User: The target is a helicase domain-containing protein, possibly just one domain of it.

Target sequence: MKNALVTVLSAMGERLVWLPEYDKVAAWLSDNNGKGLLLFGNCGRGKSLITRYAIPMLLRKFANRIVTVVDCGAQDVCIDEVLKRKFIALDDIGVEVDRVEFGTRRNVVVEIVNKVQDNPDRMVIASSNLSGEGIKERYGDRIYDRIKYLCYRVAFNGNSLRK

Starting minibinder: QTVAEQLDEFLAQHKGSSSKELRREFLKFLFDMLQKEGYFSDRIVKYLKKIAKKHPELKKVVEFILDIAKNPQ

Co-folded model of the target and the binder:
């Protein structure tokens, strides 16, 4: 999986510098043991390229899994349609706006985390610019504990290597 | 707007781009389209192969995305 990840990131990045964090992503791609993945940290060192493109491409090609990509900043996210999917990538968790539907406050991240918790054949991949503490603050202890249980976590710290 | 129309529009919008930039943005565009559509029909596969012949700098990108798209639901 490392060579496949190198190939995809080189094709999609302006200039690829291989980071230690990418070795952890490659290890997860090779053997995730049913766990999802959380890429988090205050530095834009390719988290969105990995979450939106590399992982969905590689899981489709090598694992026959169709990953539904959700831009958490988008205004047109349909939570009910996303909840129908087994494999979900949530790009930029923390920036989504809660929705009020029939007097009920709904959050796409919370609902996906709860759905994956209850359904072991499902998987969530997520990226965030928040720290671990920022994610805990955004979603509370209970949801953050579920994220930690469901996901292998990779911290992205250091200088930005974005285009 | 059909997939073929979207492909034509993309190529027109990037007419002045470097080959490296074009390949990178085309790969992103094709994968976003594959995710939205779920699969590529035989007609779209033939159209992408036609693009690869007309634009040799895009041949490897087309081959890569078609290889990814082979996995069934």

Reply: All structures and outcomes here come from computed predictions, with no affinity measured.

User: What does Lys28→Tyr do to the binder?

Reply: It is predicted to be harmful, so the starting design remains the incumbent. Lys28, in binder helix 2, lies against the target's Met12 and Tyr53. Tyrosine keeps both, reaches target Leu49 and hydrogen-bonds to the Met12 backbone. These added contacts don't explain the decline, though a rigid ring may fit less comfortably than a flexible chain.

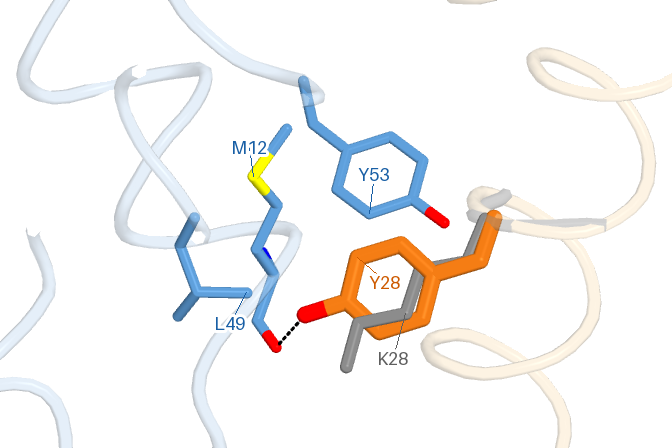
Lys28→Tyr beside target Met12, Leu49 and Tyr53, with the old side chain gray, the new one orange and target residues blue. Dashes in these pictures mark polar contacts in a single prediction; the text counts only contacts that most of the models share.

User: And Lys28→Arg?

Reply: This mutation is predicted to be neutral, and the incumbent stays. Arginine keeps the contacts with target Met12 and Tyr53 and also bonds to the Met12 backbone. It is long, flexible and positive like lysine, which may make the two interchangeable here.

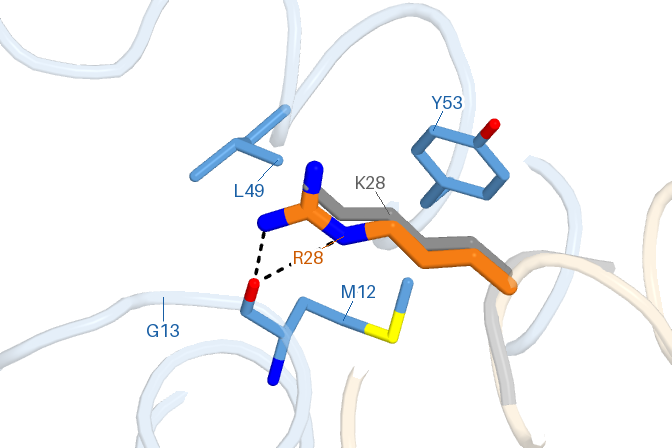
Lys28→Arg with target Met12, Gly13, Leu49 and Tyr53.

User: What about Arg24→His + Asn71→Gly?

Reply: The modelled interface improves, and this variant becomes the incumbent. In helix 2, His24 still rests on target Met12 and Gly13 but gives up arginine's salt bridge to target Glu14. Binder Lys20 also loses its bond to the Glu14 backbone.

In the terminal loop, Gly71 drops asparagine's hydrogen bonds to the backbone of target Arg60 and Lys61, while binder Pro72 settles against target Lys61, Phe62 and Ala63. Glycine's flexibility may allow that placement, but neither mutation can be credited alone.

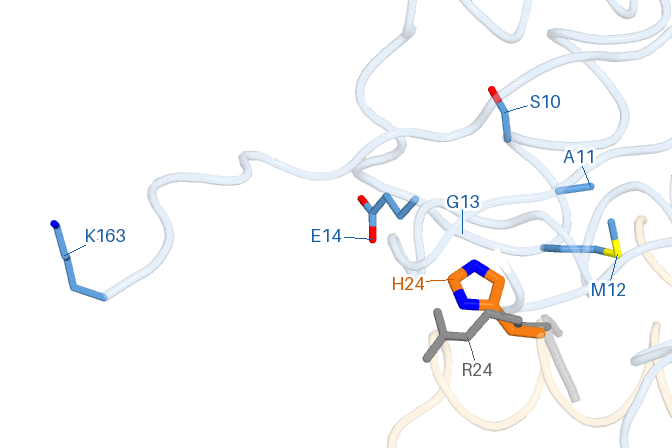
Arg24→His with target Met12, Gly13 and Glu14.

User: How does Phe64→Leu fare?

Reply: The modelled interaction gets stronger, so Leu64 joins His24 and Gly71 in the incumbent. Phe64, in helix 4, leans on target Val8, whereas leucine only grazes target Thr7 and Ala11. Target Lys61 loses contact with binder Ile68 and comes to lie against binder Asp67, its salt-bridge partner. The smaller side chain may let the helix seat better.

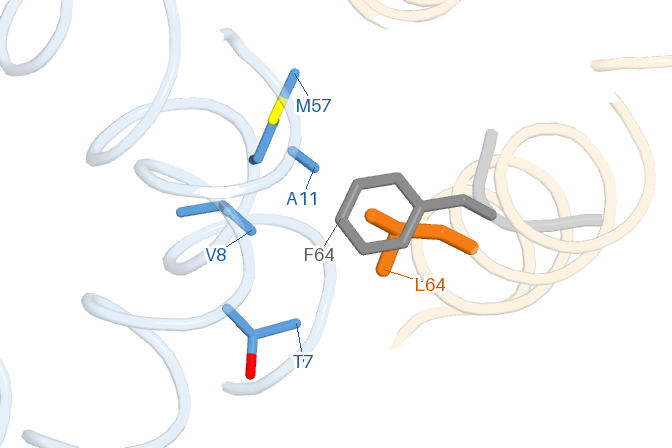
Phe64→Leu with target Thr7, Val8, Ala11 and Met57.

User: What happens with Leu27→Val + Leu34→Val?

Reply: The modelled interface deteriorates sharply, and the incumbent stands. Leu27 spans target Ala11, Met12 and Met57, but valine reaches only Met12. Val34 still meets target Arg60, which gains a hydrogen bond from binder Gln35. Binder Asp32 loses target Tyr53, and binder Pro72 loses target Ala63. Valine is shorter and less suited to helices than leucine, so either mutation could be responsible.

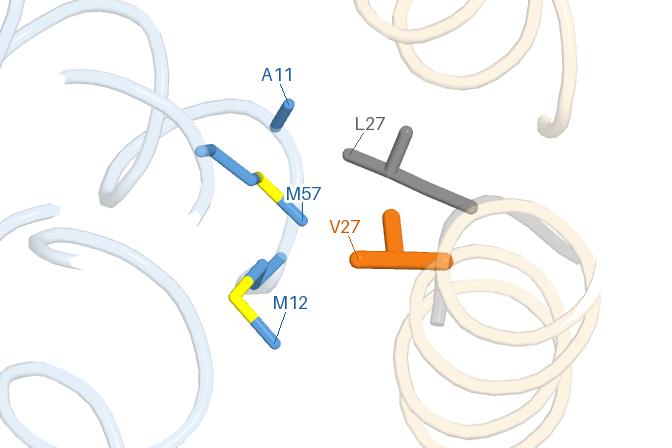
Leu27→Val with target Ala11, Met12 and Met57.

User: And Phe31→Trp + Pro72→Glu?

Reply: The pair is predicted to be strongly deleterious and is dropped. In helix 2, Trp31 keeps phenylalanine's contacts with target Tyr53, Pro56 and Met57 and adds Arg60, but binder Asp32 separates from Tyr53. Pro72 lies along target Lys61 through Asn64, while glutamate has only Phe62 and a backbone hydrogen bond to Lys61. Crowding by the larger ring and loss of proline's close fit are both plausible causes.

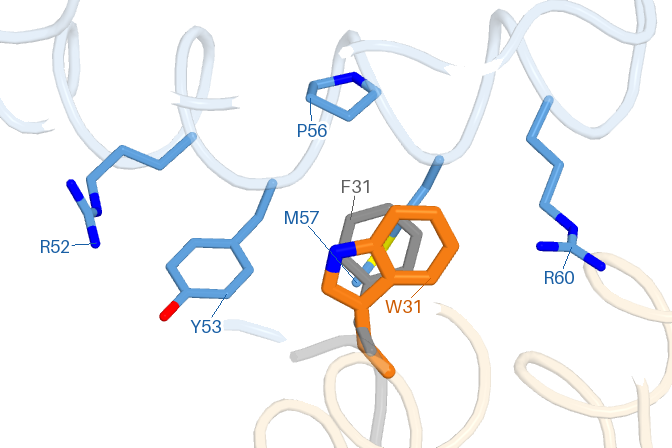
Phe31→Trp with target Tyr53, Pro56, Met57 and Arg60.

User: What does His24→Asn + Phe31→Asn do?

Reply: The modelled interaction gets much weaker, leaving the incumbent in place. Asn24 hydrogen-bonds to the target's Met12 backbone but lets go of Gly13. Asn31 no longer reaches target Pro56, and binder Leu27 loses target Met12. A small polar amide probably covers this hydrophobic patch poorly, although the change at 24 may contribute.

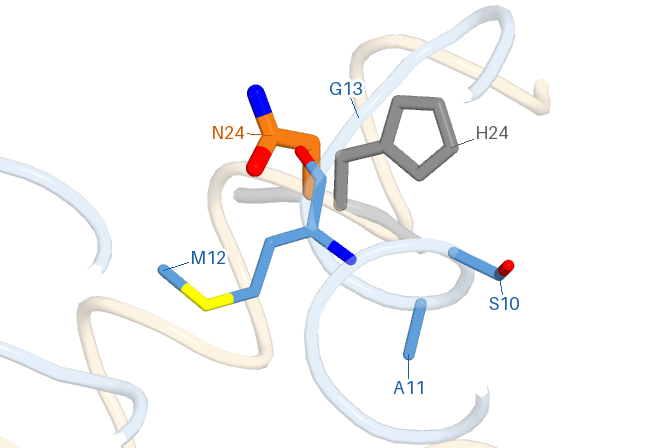
His24→Asn with target Ala11, Met12 and Gly13.

User: How about Phe31→Ile + Asp67→Glu?

Reply: This variant is predicted to be very harmful and is set aside. Ile31 is hydrophobic and touches target Tyr53 and Met57, yet misses Pro56. Glu67 keeps aspartate's charge but loses the salt bridge to target Lys61, and binder Gln35 loses its hydrogen bond to the target's Val67 backbone. Side-chain shape may matter at either position.

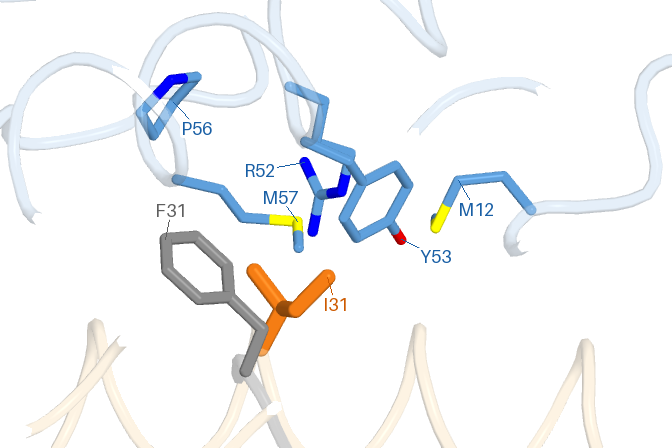
Phe31→Ile with target Tyr53, Pro56 and Met57.

User: And Leu27→His + Phe31→Ile?

Reply: The modelled interface deteriorates severely, so the incumbent holds. The binder cannot be placed reliably, leaving no new contacts to interpret. The original residues together cover target Ala11, Met12, Tyr53, Pro56 and Met57, and making one polar while shrinking the other may undermine that hydrophobic core.

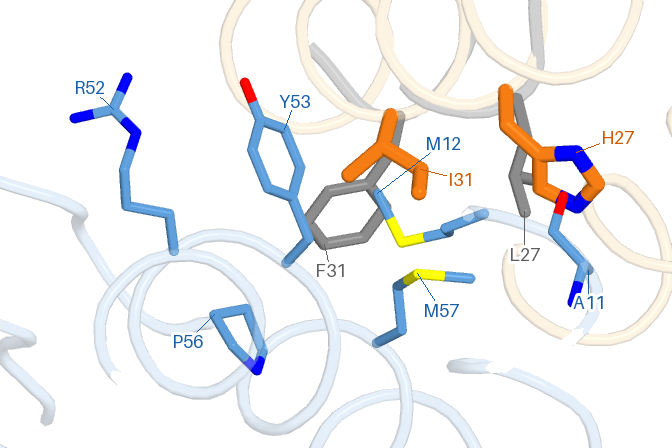
Leu27→His + Phe31→Ile with target Met12, Tyr53, Pro56 and Met57.

User: What about Ile44→Thr?

Reply: It is predicted to be harmless, though with no gain to carry forward. Neither residue at this helix 3 position makes lasting contact with the target, which probably explains the tolerance.

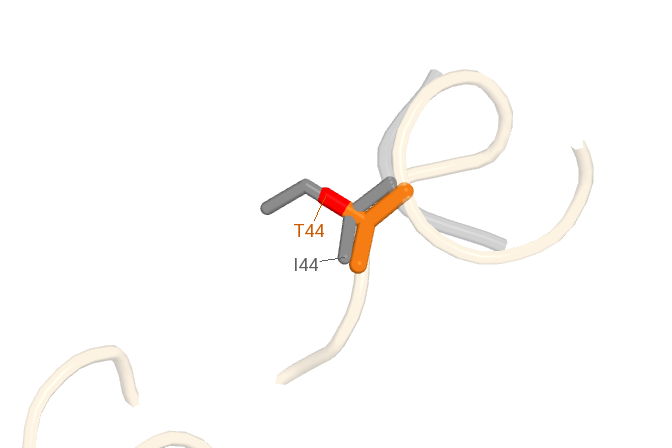
Ile44→Thr, with no target residue near enough to draw.

User: Does Asp32→Glu change anything?

Reply: The modelled interaction stays about the same, as does the incumbent. Both acids, in helix 2, lie against target Tyr53 and hydrogen-bond to it, so this site seems to accept the extra length.

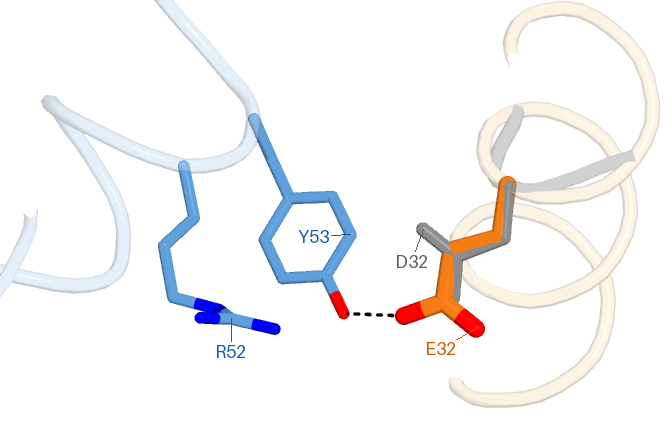
Asp32→Glu with target Arg52 and Tyr53.

User: And Lys46→Ala?

Reply: That is predicted to be neutral and is not kept. This helix 3 position stays clear of the target with either residue, so removing the charge costs no contact.

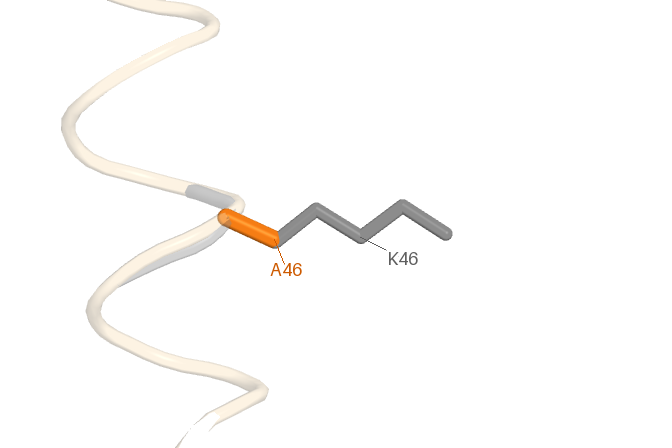
Lys46→Ala, with no target residue in drawing range.

User: How does Tyr39→Glu do?

Reply: The modelled interface is essentially unchanged, and the incumbent keeps Tyr39. This loop residue only brushes target Arg60, and so does glutamate. An opposite charge nearby apparently adds little without closer contact.

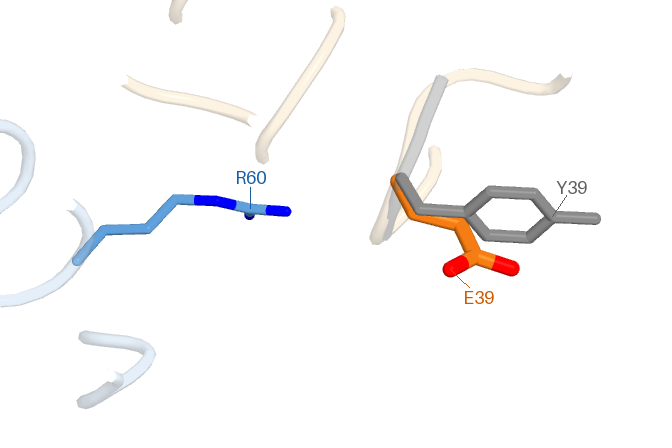
Tyr39→Glu with target Arg60.

User: What happens with Leu27→Phe + Lys28→Asp?

Reply: The combination is predicted to be highly deleterious and is discarded. Phe27 trades target Ala11 for Tyr53. Asp28 leaves target Met12, forming a salt bridge with target Arg52 and a hydrogen bond with Tyr53. Meanwhile, binder Phe31 loses target Tyr53 and Met57, and binder Asp32 loses its bond to Tyr53. The new contacts seem to displace more valuable ones, though the blame cannot be divided.

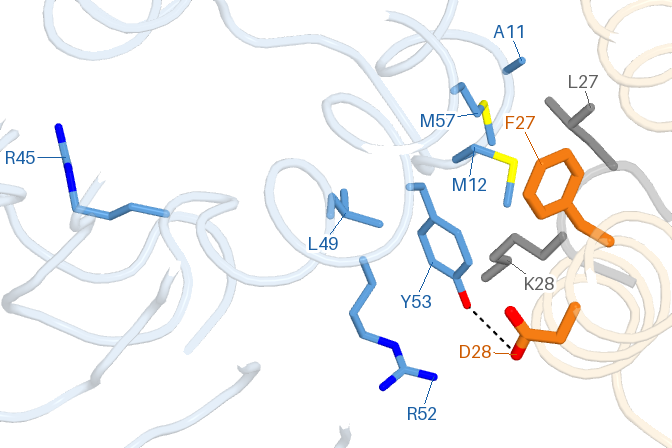
Leu27→Phe + Lys28→Asp with target Ala11, Met12, Arg52, Tyr53 and Met57.

User: And Lys28→Met + Leu34→Gln?

Reply: The modelled interaction gets far weaker, and the incumbent remains. Met28 still touches target Met12 and Tyr53, while Gln34 still touches target Arg60, now joined by binder Ile68. The contacts don't account for the drop. Losing the charge at 28 or the hydrophobic side chain at 34 could matter.

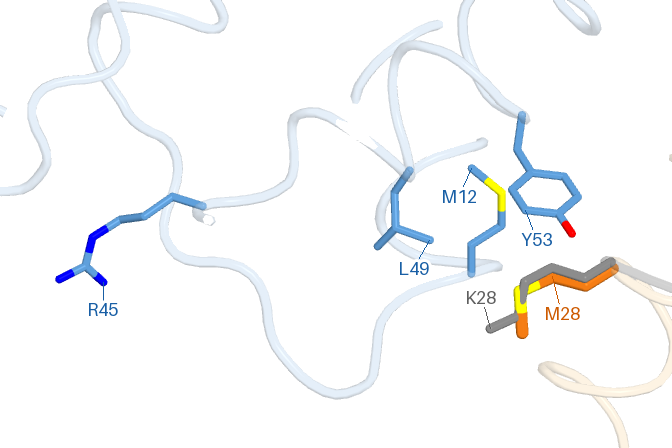
Lys28→Met with target Met12, Leu49 and Tyr53.

User: What does Ala12→Glu do to the binder?

Reply: It is predicted to be harmless but does not replace the incumbent. The position is in helix 1, away from the target, so the added charge finds no partner there.

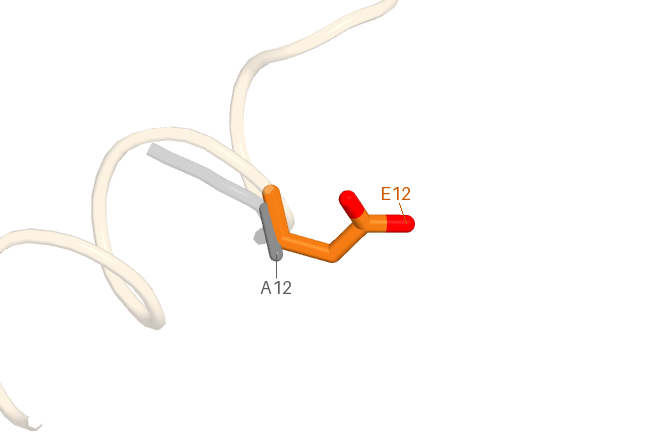
Ala12→Glu, with no target residue close enough to show.

User: How about Phe31→Met + Leu64→Phe?

Reply: The modelled interface deteriorates, so the incumbent stays. Met31 retains target Tyr53, Pro56 and Met57, while Phe64 leans on target Thr7 and Val8. Binder Gln35 shifts its backbone hydrogen bond from target Val67 to Arg52, and binder Ile68 replaces Asp67 in lying against target Lys61. Restoring Phe64 undoes an earlier predicted gain, so methionine's own effect is unclear.

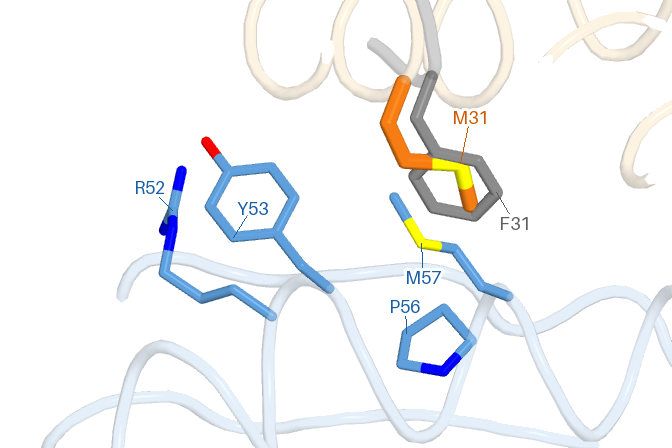
Phe31→Met with target Tyr53, Pro56 and Met57.

User: Which design comes out best?

Reply: The one carrying Arg24→His + Phe64→Leu + Asn71→Gly. Its modelled interface is confidently predicted and far better than the starting one.

Final sequence: QTVAEQLDEFLAQHKGSSSKELRHEFLKFLFDMLQKEGYFSDRIVKYLKKIAKKHPELKKVVELILDIAKGPQ

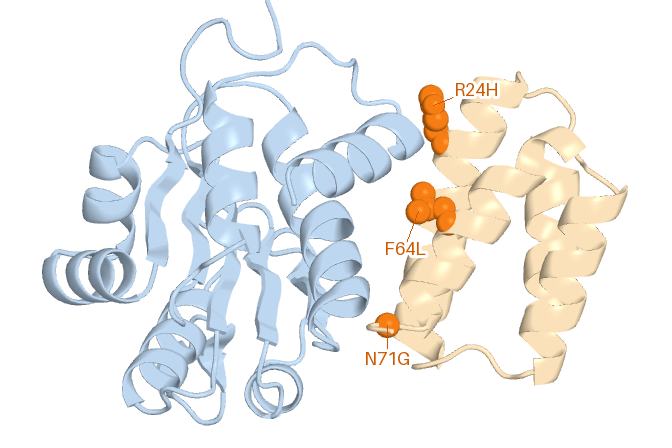
The final complex, with the target pale blue, the binder pale orange and side chains that differ from the start as orange spheres.

User: What does this target want from a binder?

Reply: The predictions favor a well-fitted hydrophobic core on binder helix 2, with Leu27 and Phe31 covering target Ala11, Met12, Tyr53, Pro56 and Met57, and Leu34 against target Arg60. Every variant altering these binder positions fares worse, though each carries a second mutation.

Around that core, they favor lysine or arginine at binder position 28 and either acid at 32, bonded to target Tyr53. Binder Gln35 and the Gly38 backbone supply hydrogen bonds to target Val67 and Arg60, respectively. In helix 4, Asp67 pairs with target Lys61, Ile68 meets target Met57, and leucine is preferred to phenylalanine at 64. His24 and Gly71 are favored as a pair, with Pro72 lying along target Lys61 through Asn64.

Binder positions 12, 39, 44 and 46 tolerate the mutations tried. The predictions argue against tyrosine at 28, against shrinking, enlarging or adding polarity to the core, and against gaining hydrogen bonds or salt bridges at the expense of its fit.